Designing a minibinder against a Sphingobacterium HPt domain

The target was an HPt domain-containing protein from Sphingobacterium: MFNNQDMIKEFIALYRTQTPIDFKKIEIAVIEQQFQKICDAAHHIKPTMEYIGASHIKDALQEMEMLAQENKEFSIIQNEFETLKSHFTELFMELEQYETSL

The starting binder, and first reference, was: GNASKKEIKDALLKLIKAMKKEDIKGNLSSDHKYAYAGFLQIYASDMSMKRMVRLIKMALEQIKDYDDKEVKEAAKEAKKLVKKAQ

Predicted complex (target, then binder):
Amino acid sequence: MFNNQDMIKEFIALYRTQTPIDFKKIEIAVIEQQFQKICDAAHHIKPTMEYIGASHIKDALQEMEMLAQENKEFSIIQNEFETLKSHFTELFMELEQYETSL
Amino acid sequence: GNASKKEIKDALLKLIKAMKKEDIKGNLSSDHKYAYAGFLQIYASDMSMKRMVRLIKMALEQIKDYDDKEVKEAAKEAKKLVKKAQ
């Protein structure tokens, strides 16, 4: 029987599989200092944070996207990336804890 | 609004089932997988009608280019219902 708990398990598994991959793309783009890649990678993951109500992370992704679009100094982009990294580290731990509680 | 949360969720269930078949086949891109995850969360969660409509519209945009008959038909039904919910 398809039920709500099965759906919850499935979307958590999808997020745990995909979000580390997408975060790594942002990290690589920042390391390589490629404005367009940063913009595209941040834009790609932004809606997924809306679905789970992670507005904090969505806002950080929006800021990364905007800084890259405006060709801001990479020191500024790096500072914002450290904020984003902290948010994703917390997200990964929360998803793991939630999955073990199911 | 003229559409109920139950009517919208019934349409989402059809869409979820269609997309699950495509995921098992390995046909979903990462954007399509994220939209699919979004539909799962929207279906399984308790949220306001306003938030439900907004998130469904966002997820439907992510699959607008997906070429599968069953997915397209279920997405069209869901889109029609969320328009009526305003």

All structures and binding effects described here were inferred by computation, not observed in experiments.

The first design carried R54→Y in the binder's third helix, and the prediction was that it strengthened binding. Arginine had formed a salt bridge with target E50, whereas tyrosine only grazed that residue. The contacts did not explain the gain, but they suggested that this salt bridge was dispensable. The design became the reference.

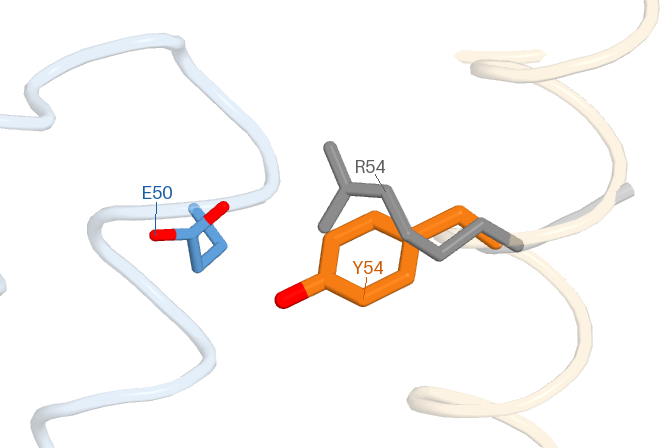
R54→Y beside target E50, with the old side chain in gray, the new one in orange and target residues in blue. Throughout, dashed lines are the polar contacts of just the one model drawn; the description keeps to bonds found in a majority of the models.

The predicted affinity of M58→N, one turn along the same helix, stayed about level with the reference. Methionine had rested against target P47, E50 and Y51. The shorter, polar asparagine gave up this packing and made a backbone hydrogen bond to target Y51, while binder Y54 settled against target E50. These changes may have offset one another, and M58 was retained.

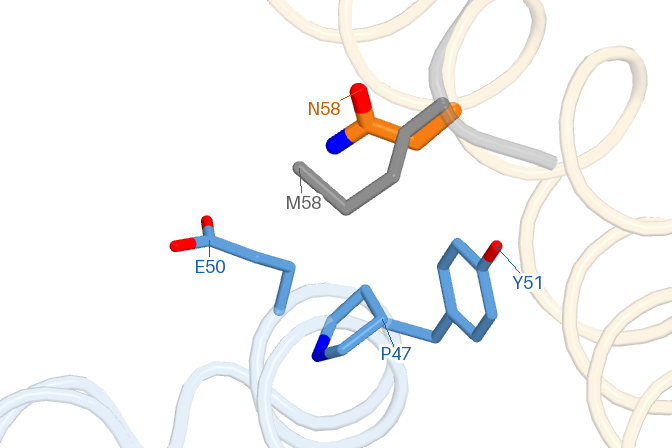
M58→N with target P47, E50 and Y51.

The Q41→I design, mutated in the second helix, was predicted to gain affinity. Glutamine had contacted target F11, and isoleucine reached both F11 and Y51, although binder Q62 lost touch with target P47. A nonpolar side chain plausibly suited these two aromatic rings better than an amide did. This design, containing Y54 and I41, became the reference.

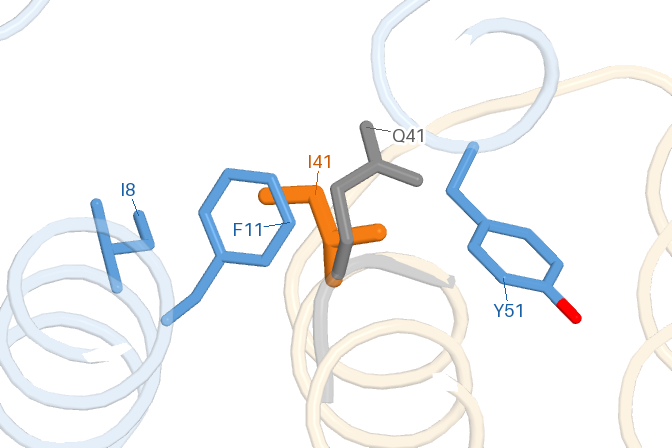
Q41→I with target I8, F11 and Y51.

With L40→P in the second helix, the modelled binder fell far short of the reference. Leucine had lain against target M7, E10 and F11, and the mutant could not be placed reliably on the target. Proline has less reach and lacks the backbone NH needed for helical hydrogen bonding, so it probably damaged both the packing and the helix. Leucine stayed.

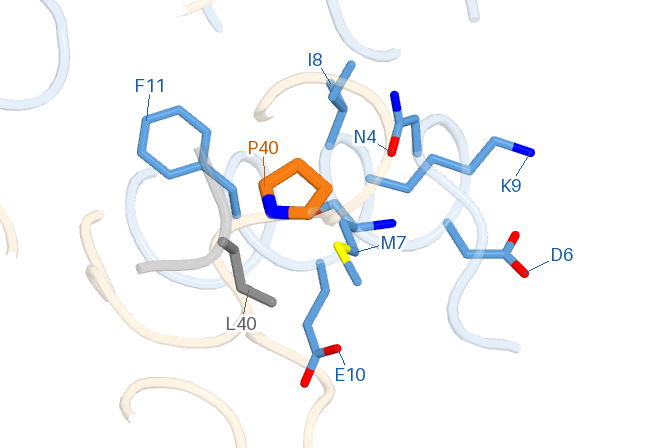
L40→P laid onto the reference pose, near target M7, E10 and F11.

For I41→P, at the next position, the prediction was much weaker binding. Proline still touched target F11 but no longer Y51. Binder L13, K33 and A37 also lost their contacts with target F2, L14 and F11, respectively. Such scattered losses suggested that a distorted helix had disturbed the wider interface, and the mutation was dropped.

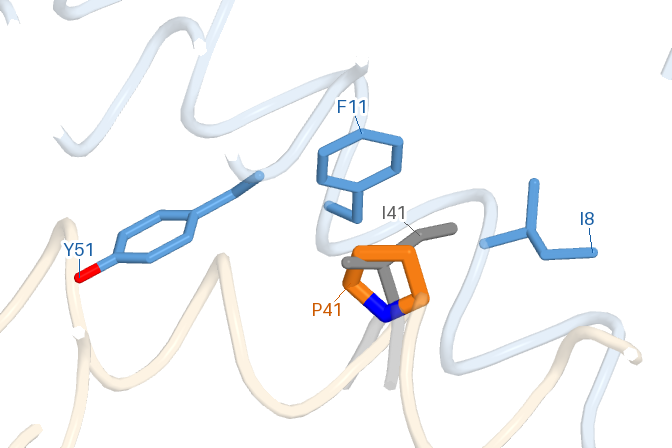
I41→P with target I8, F11 and Y51.

The computed affinity of Y43→K, also in the second helix, rose above the reference. Tyrosine had leaned on target M7. Lysine preserved that contact and added a hydrogen bond to target N4, probably benefiting from its combination of a hydrocarbon stem and a polar tip. Nearby, binder L40 replaced L13 against target F2, and binder I16 lost contact with target M7. K43 joined Y54 and I41 in the new reference.

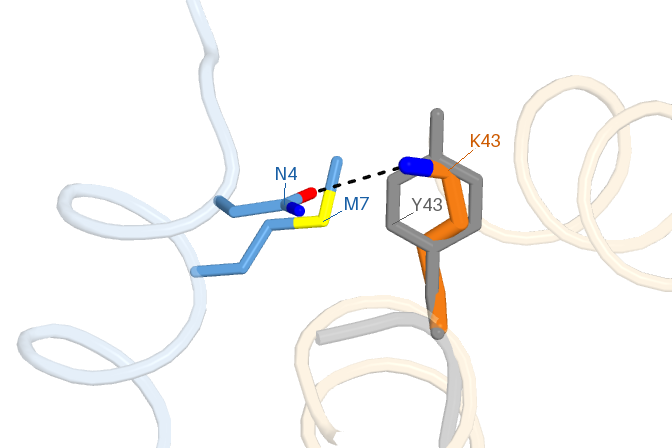
Y43→K with target N4 and M7.

The A35→D design was predicted to lose a great deal of affinity. This second-helix alanine had only brushed target Y51, yet with aspartate no dependable complex emerged. A likely reason was that a larger, charged group had too little room or water there. A residue with little contact can still be hard to replace, and alanine was kept.

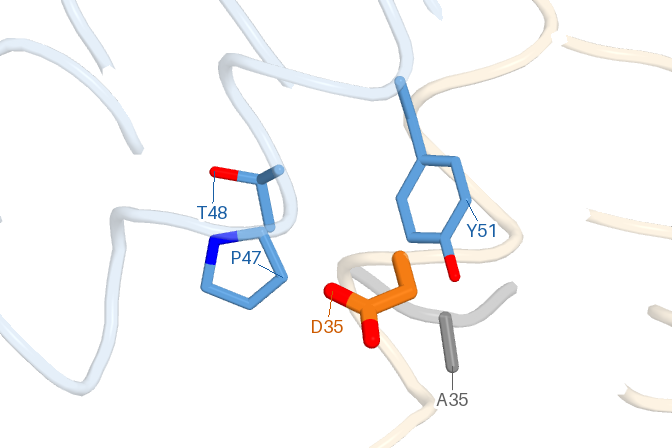
A35→D with target P47, T48 and Y51.

With M58→F in place, the modelled binder roughly matched the reference. Phenylalanine covered the same target residues as methionine: P47, E50 and Y51. Binder Y54 gained a hydrogen bond to target E50, while binder A59 lost its backbone bond to target Y51, and packing against target H44 and D22 was lost. The ring apparently offered no net advantage, so methionine remained.

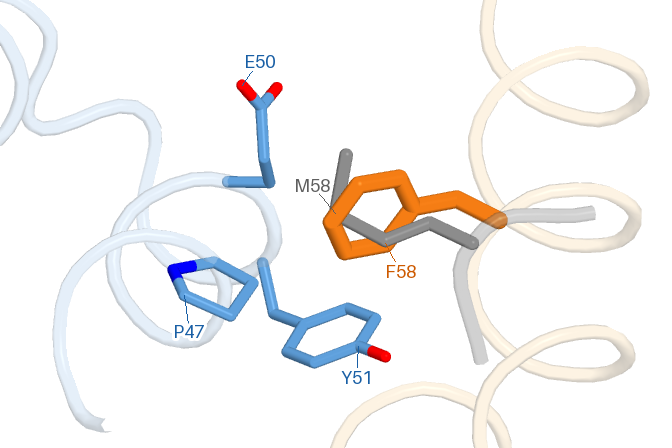
M58→F with target P47, E50 and Y51.

The prediction for I41→K was essentially unchanged binding. Isoleucine in this reference packed against target F11. Lysine did too, and added a hydrogen bond to the backbone of target Y51, while binder R51 gained a salt bridge with target E50. Lysine's long stem probably stood in for isoleucine while its tip found a polar partner. The reference kept I41.

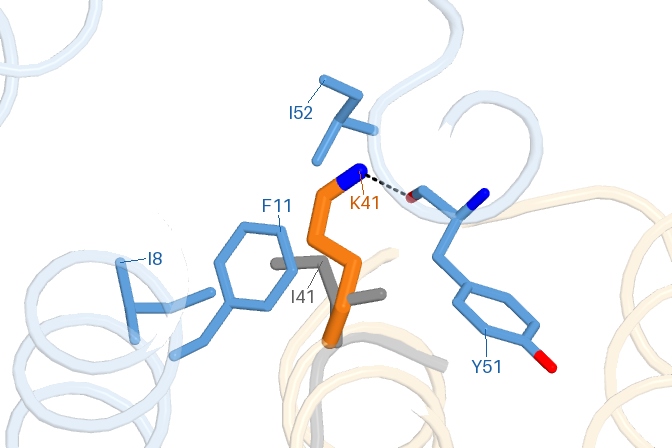
I41→K with target I8, F11, Y51 and I52.

The predicted affinity of L55→N, in the third helix, remained close to the reference. Leucine had contacted target E50 and Y51, and asparagine held on to Y51 alone. Binder R51 moved its hydrogen bond from the backbone of target E50 to that of Y51, and binder I41 picked up target Y15. The interface seemed to absorb the change, which was not carried forward.

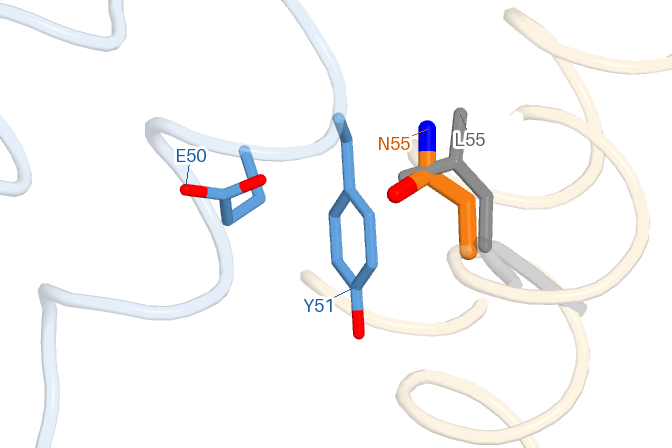
L55→N with target E50 and Y51.

The K33→W design, mutated in the second helix, was expected to bind far more weakly. Lysine had made only glancing contact with target L14 and Q18, and the tryptophan mutant had no convincing bound arrangement. The rigid ring may not have fitted where a flexible chain could bend away, though the contacts left the cause open. Lysine was retained.

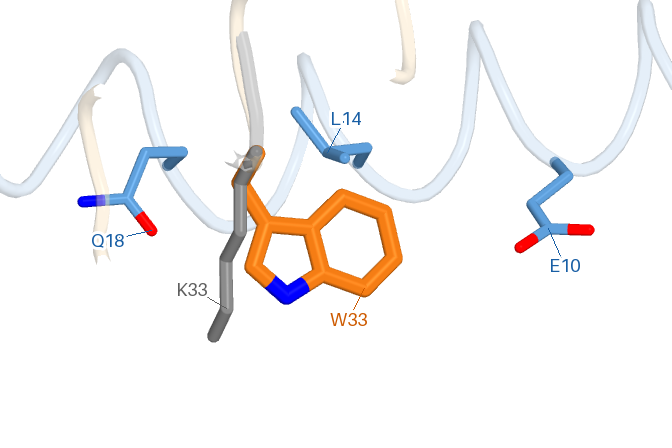
K33→W laid onto the reference pose, near target E10, L14 and Q18.

With K20→L in the first helix, the binder's predicted affinity dropped far below the reference. Lysine had done two jobs, packing against target F2 and forming a salt bridge with target E10. Leucine could offer no charge, and no reliable complex was found. Binder D23 also lay near target E10, so removing the lysine may have left their repulsion uncompensated. The mutation was discarded.

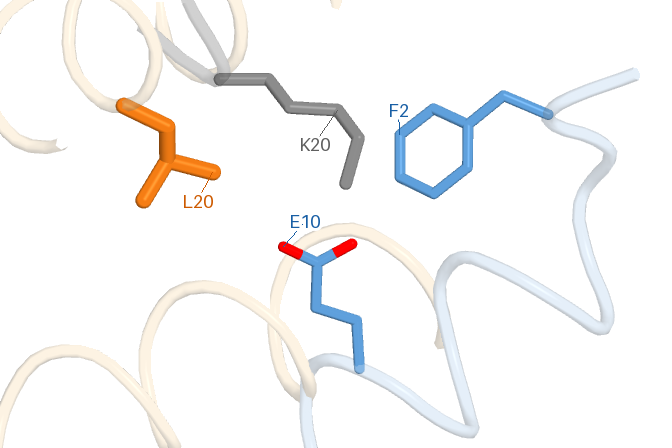
K20→L laid onto the reference pose, near target F2 and E10.

For K20→V, the prediction was again a large loss of binding. Valine likewise could not pair with target E10, and the binder's placement was uncertain. Valine is a poor helix former, but helix-friendly leucine had also fared badly, which pointed to the missing charge as the shared cause. K20 stayed.

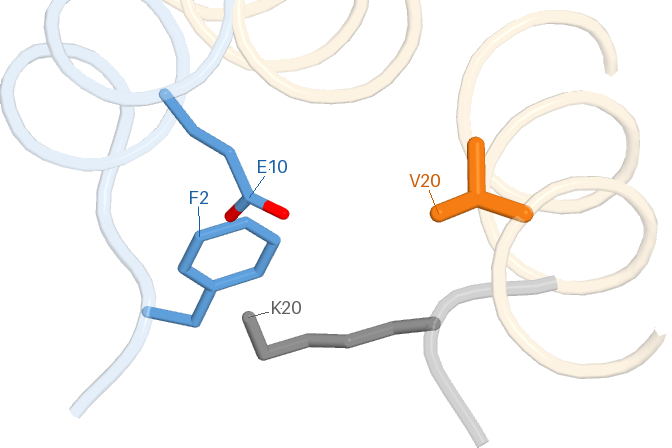
K20→V laid onto the reference pose, near target F2 and E10.

The computed affinity of A59→F, in the third helix, sank far below the reference. Alanine had sat against target Y51 and hydrogen-bonded to it through its own backbone. Phenylalanine yielded no trustworthy complex, probably because such a close approach left no space for a ring. Alanine was kept.

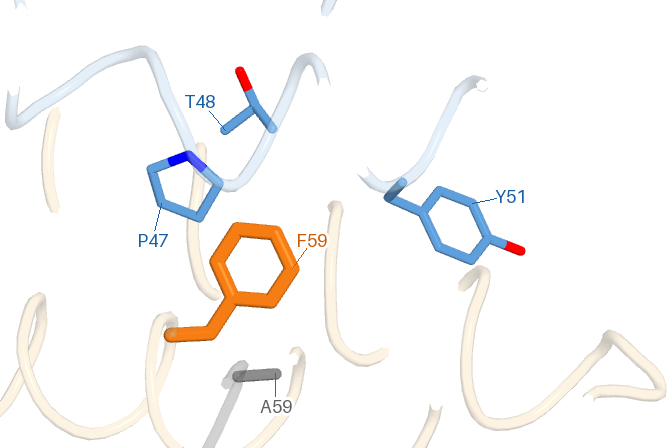
A59→F with target P47, T48 and Y51.

The Y34→I design, mutated in the second helix, was predicted to lose much of its affinity. Tyrosine had nestled among target Y15, Q18, T19, D22 and T48, hydrogen-bonding to D22 and the backbones of Q18 and T19. The mutant adopted a different pose, with isoleucine against target M7, I8 and F11. This suggested that the ring and hydroxyl had anchored the original orientation, and Y34 remained.

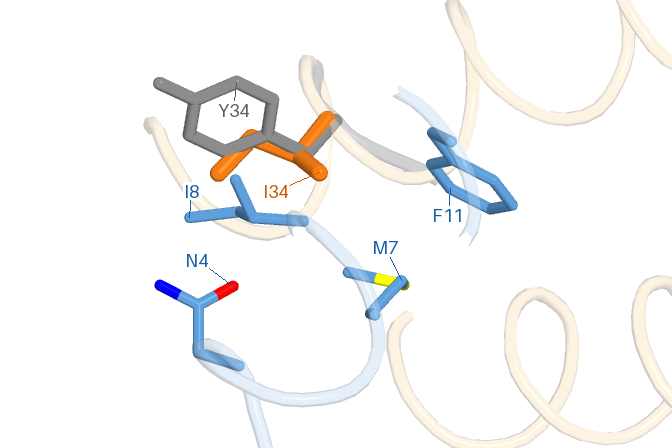
Y34→I with the old binder laid onto the mutant's pose, near target N4, M7, I8 and F11.

With Y36→F in the same helix, the modelled binder underperformed the reference. Phenylalanine preserved the packing against target E10 and L14 but lost tyrosine's hydrogen bond to E10. Since only a hydroxyl was removed, that bond was the likely source of the difference, and new packing of binder K20 against target E10 did not make up for it. Tyrosine was retained.

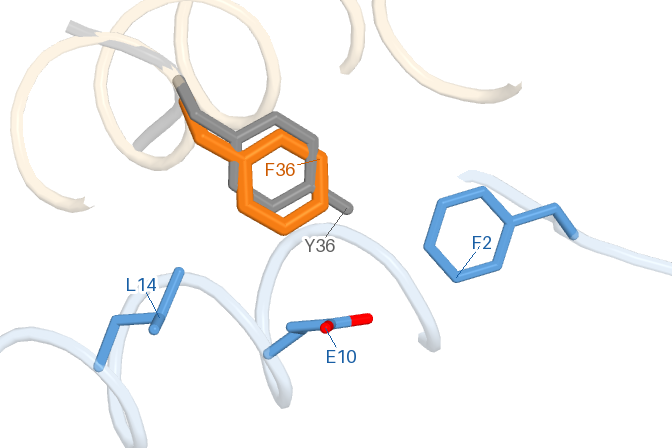
Y36→F with target F2, E10 and L14.

The prediction for I41→T was much weaker binding. Isoleucine had packed against target F11, whereas threonine only skimmed F11, Y15 and Y51. Binder A37 lost target F11, binder K43 lost its bond to target N4, and binder L13 replaced L40 against target F2. Because lysine had been tolerated here, insufficient reach and nonpolar surface seemed a better explanation than polarity alone. I41 stayed.

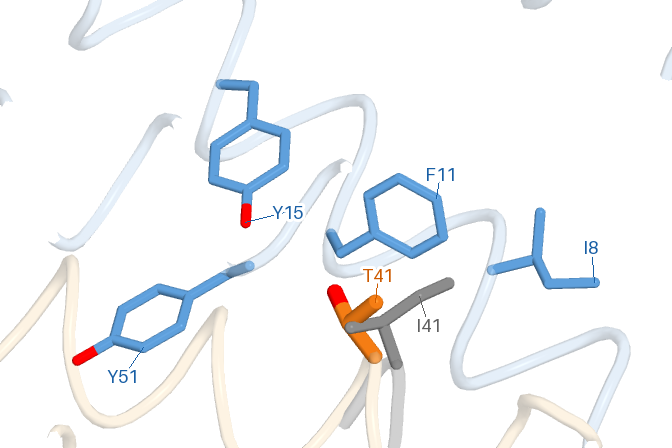
I41→T with target I8, F11, Y15 and Y51.

The predicted affinity of L55→K fell below the reference. Lysine traded leucine's packing against target E50 and Y51 for a hydrogen bond to the Y51 backbone. Binder A37 also lost target F11, and binder R51 lost its bond to the backbone of target E50. The tolerated asparagine had kept the Y51 packing, so that contact probably mattered here. Leucine was retained.

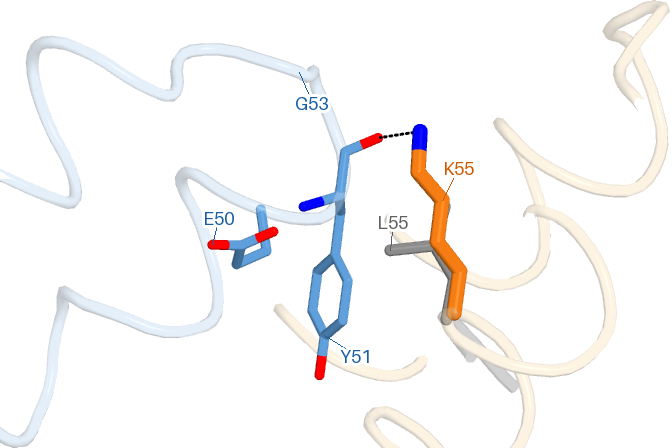
L55→K with target E50, Y51 and G53.

The best design overall combined R54→Y, Q41→I and Y43→K. It had a confidently modelled interface and was predicted to bind far better than the starting binder. Its sequence was: GNASKKEIKDALLKLIKAMKKEDIKGNLSSDHKYAYAGFLIIKASDMSMKRMVYLIKMALEQIKDYDDKEVKEAAKEAKKLVKKAQ

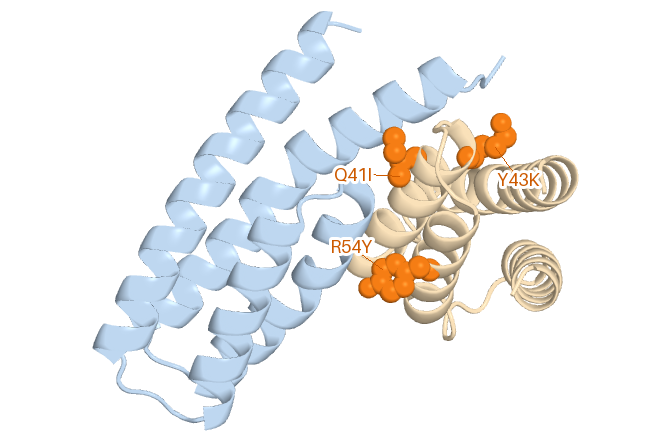
The whole final complex, with the target in pale blue, the binder in pale orange and binder I41, K43 and Y54 as orange spheres.

Taken together, the predictions favored an interface carried by the binder's second helix. They called for tyrosine at 34, reaching target D22 and its neighbors, and tyrosine at 36, bonded to target E10. The nonpolar patch around target M7 and F11 was well served by leucine at 40 and ample hydrocarbon at 41, from isoleucine or lysine, while lysine at 43 reached target N4. From the first helix, the predictions favored a positive charge at 20 facing target E10. From the third, they favored a small residue at 59, packing against target Y51 at 55, and tyrosine over arginine at 54, with more freedom at 58. The binder changes they disfavored were proline at 40 or 41, threonine at 41, bulky rings at 33 or 59, aspartate at 35, lysine at 55, and replacements that stripped the polar groups from K20, Y34 or Y36.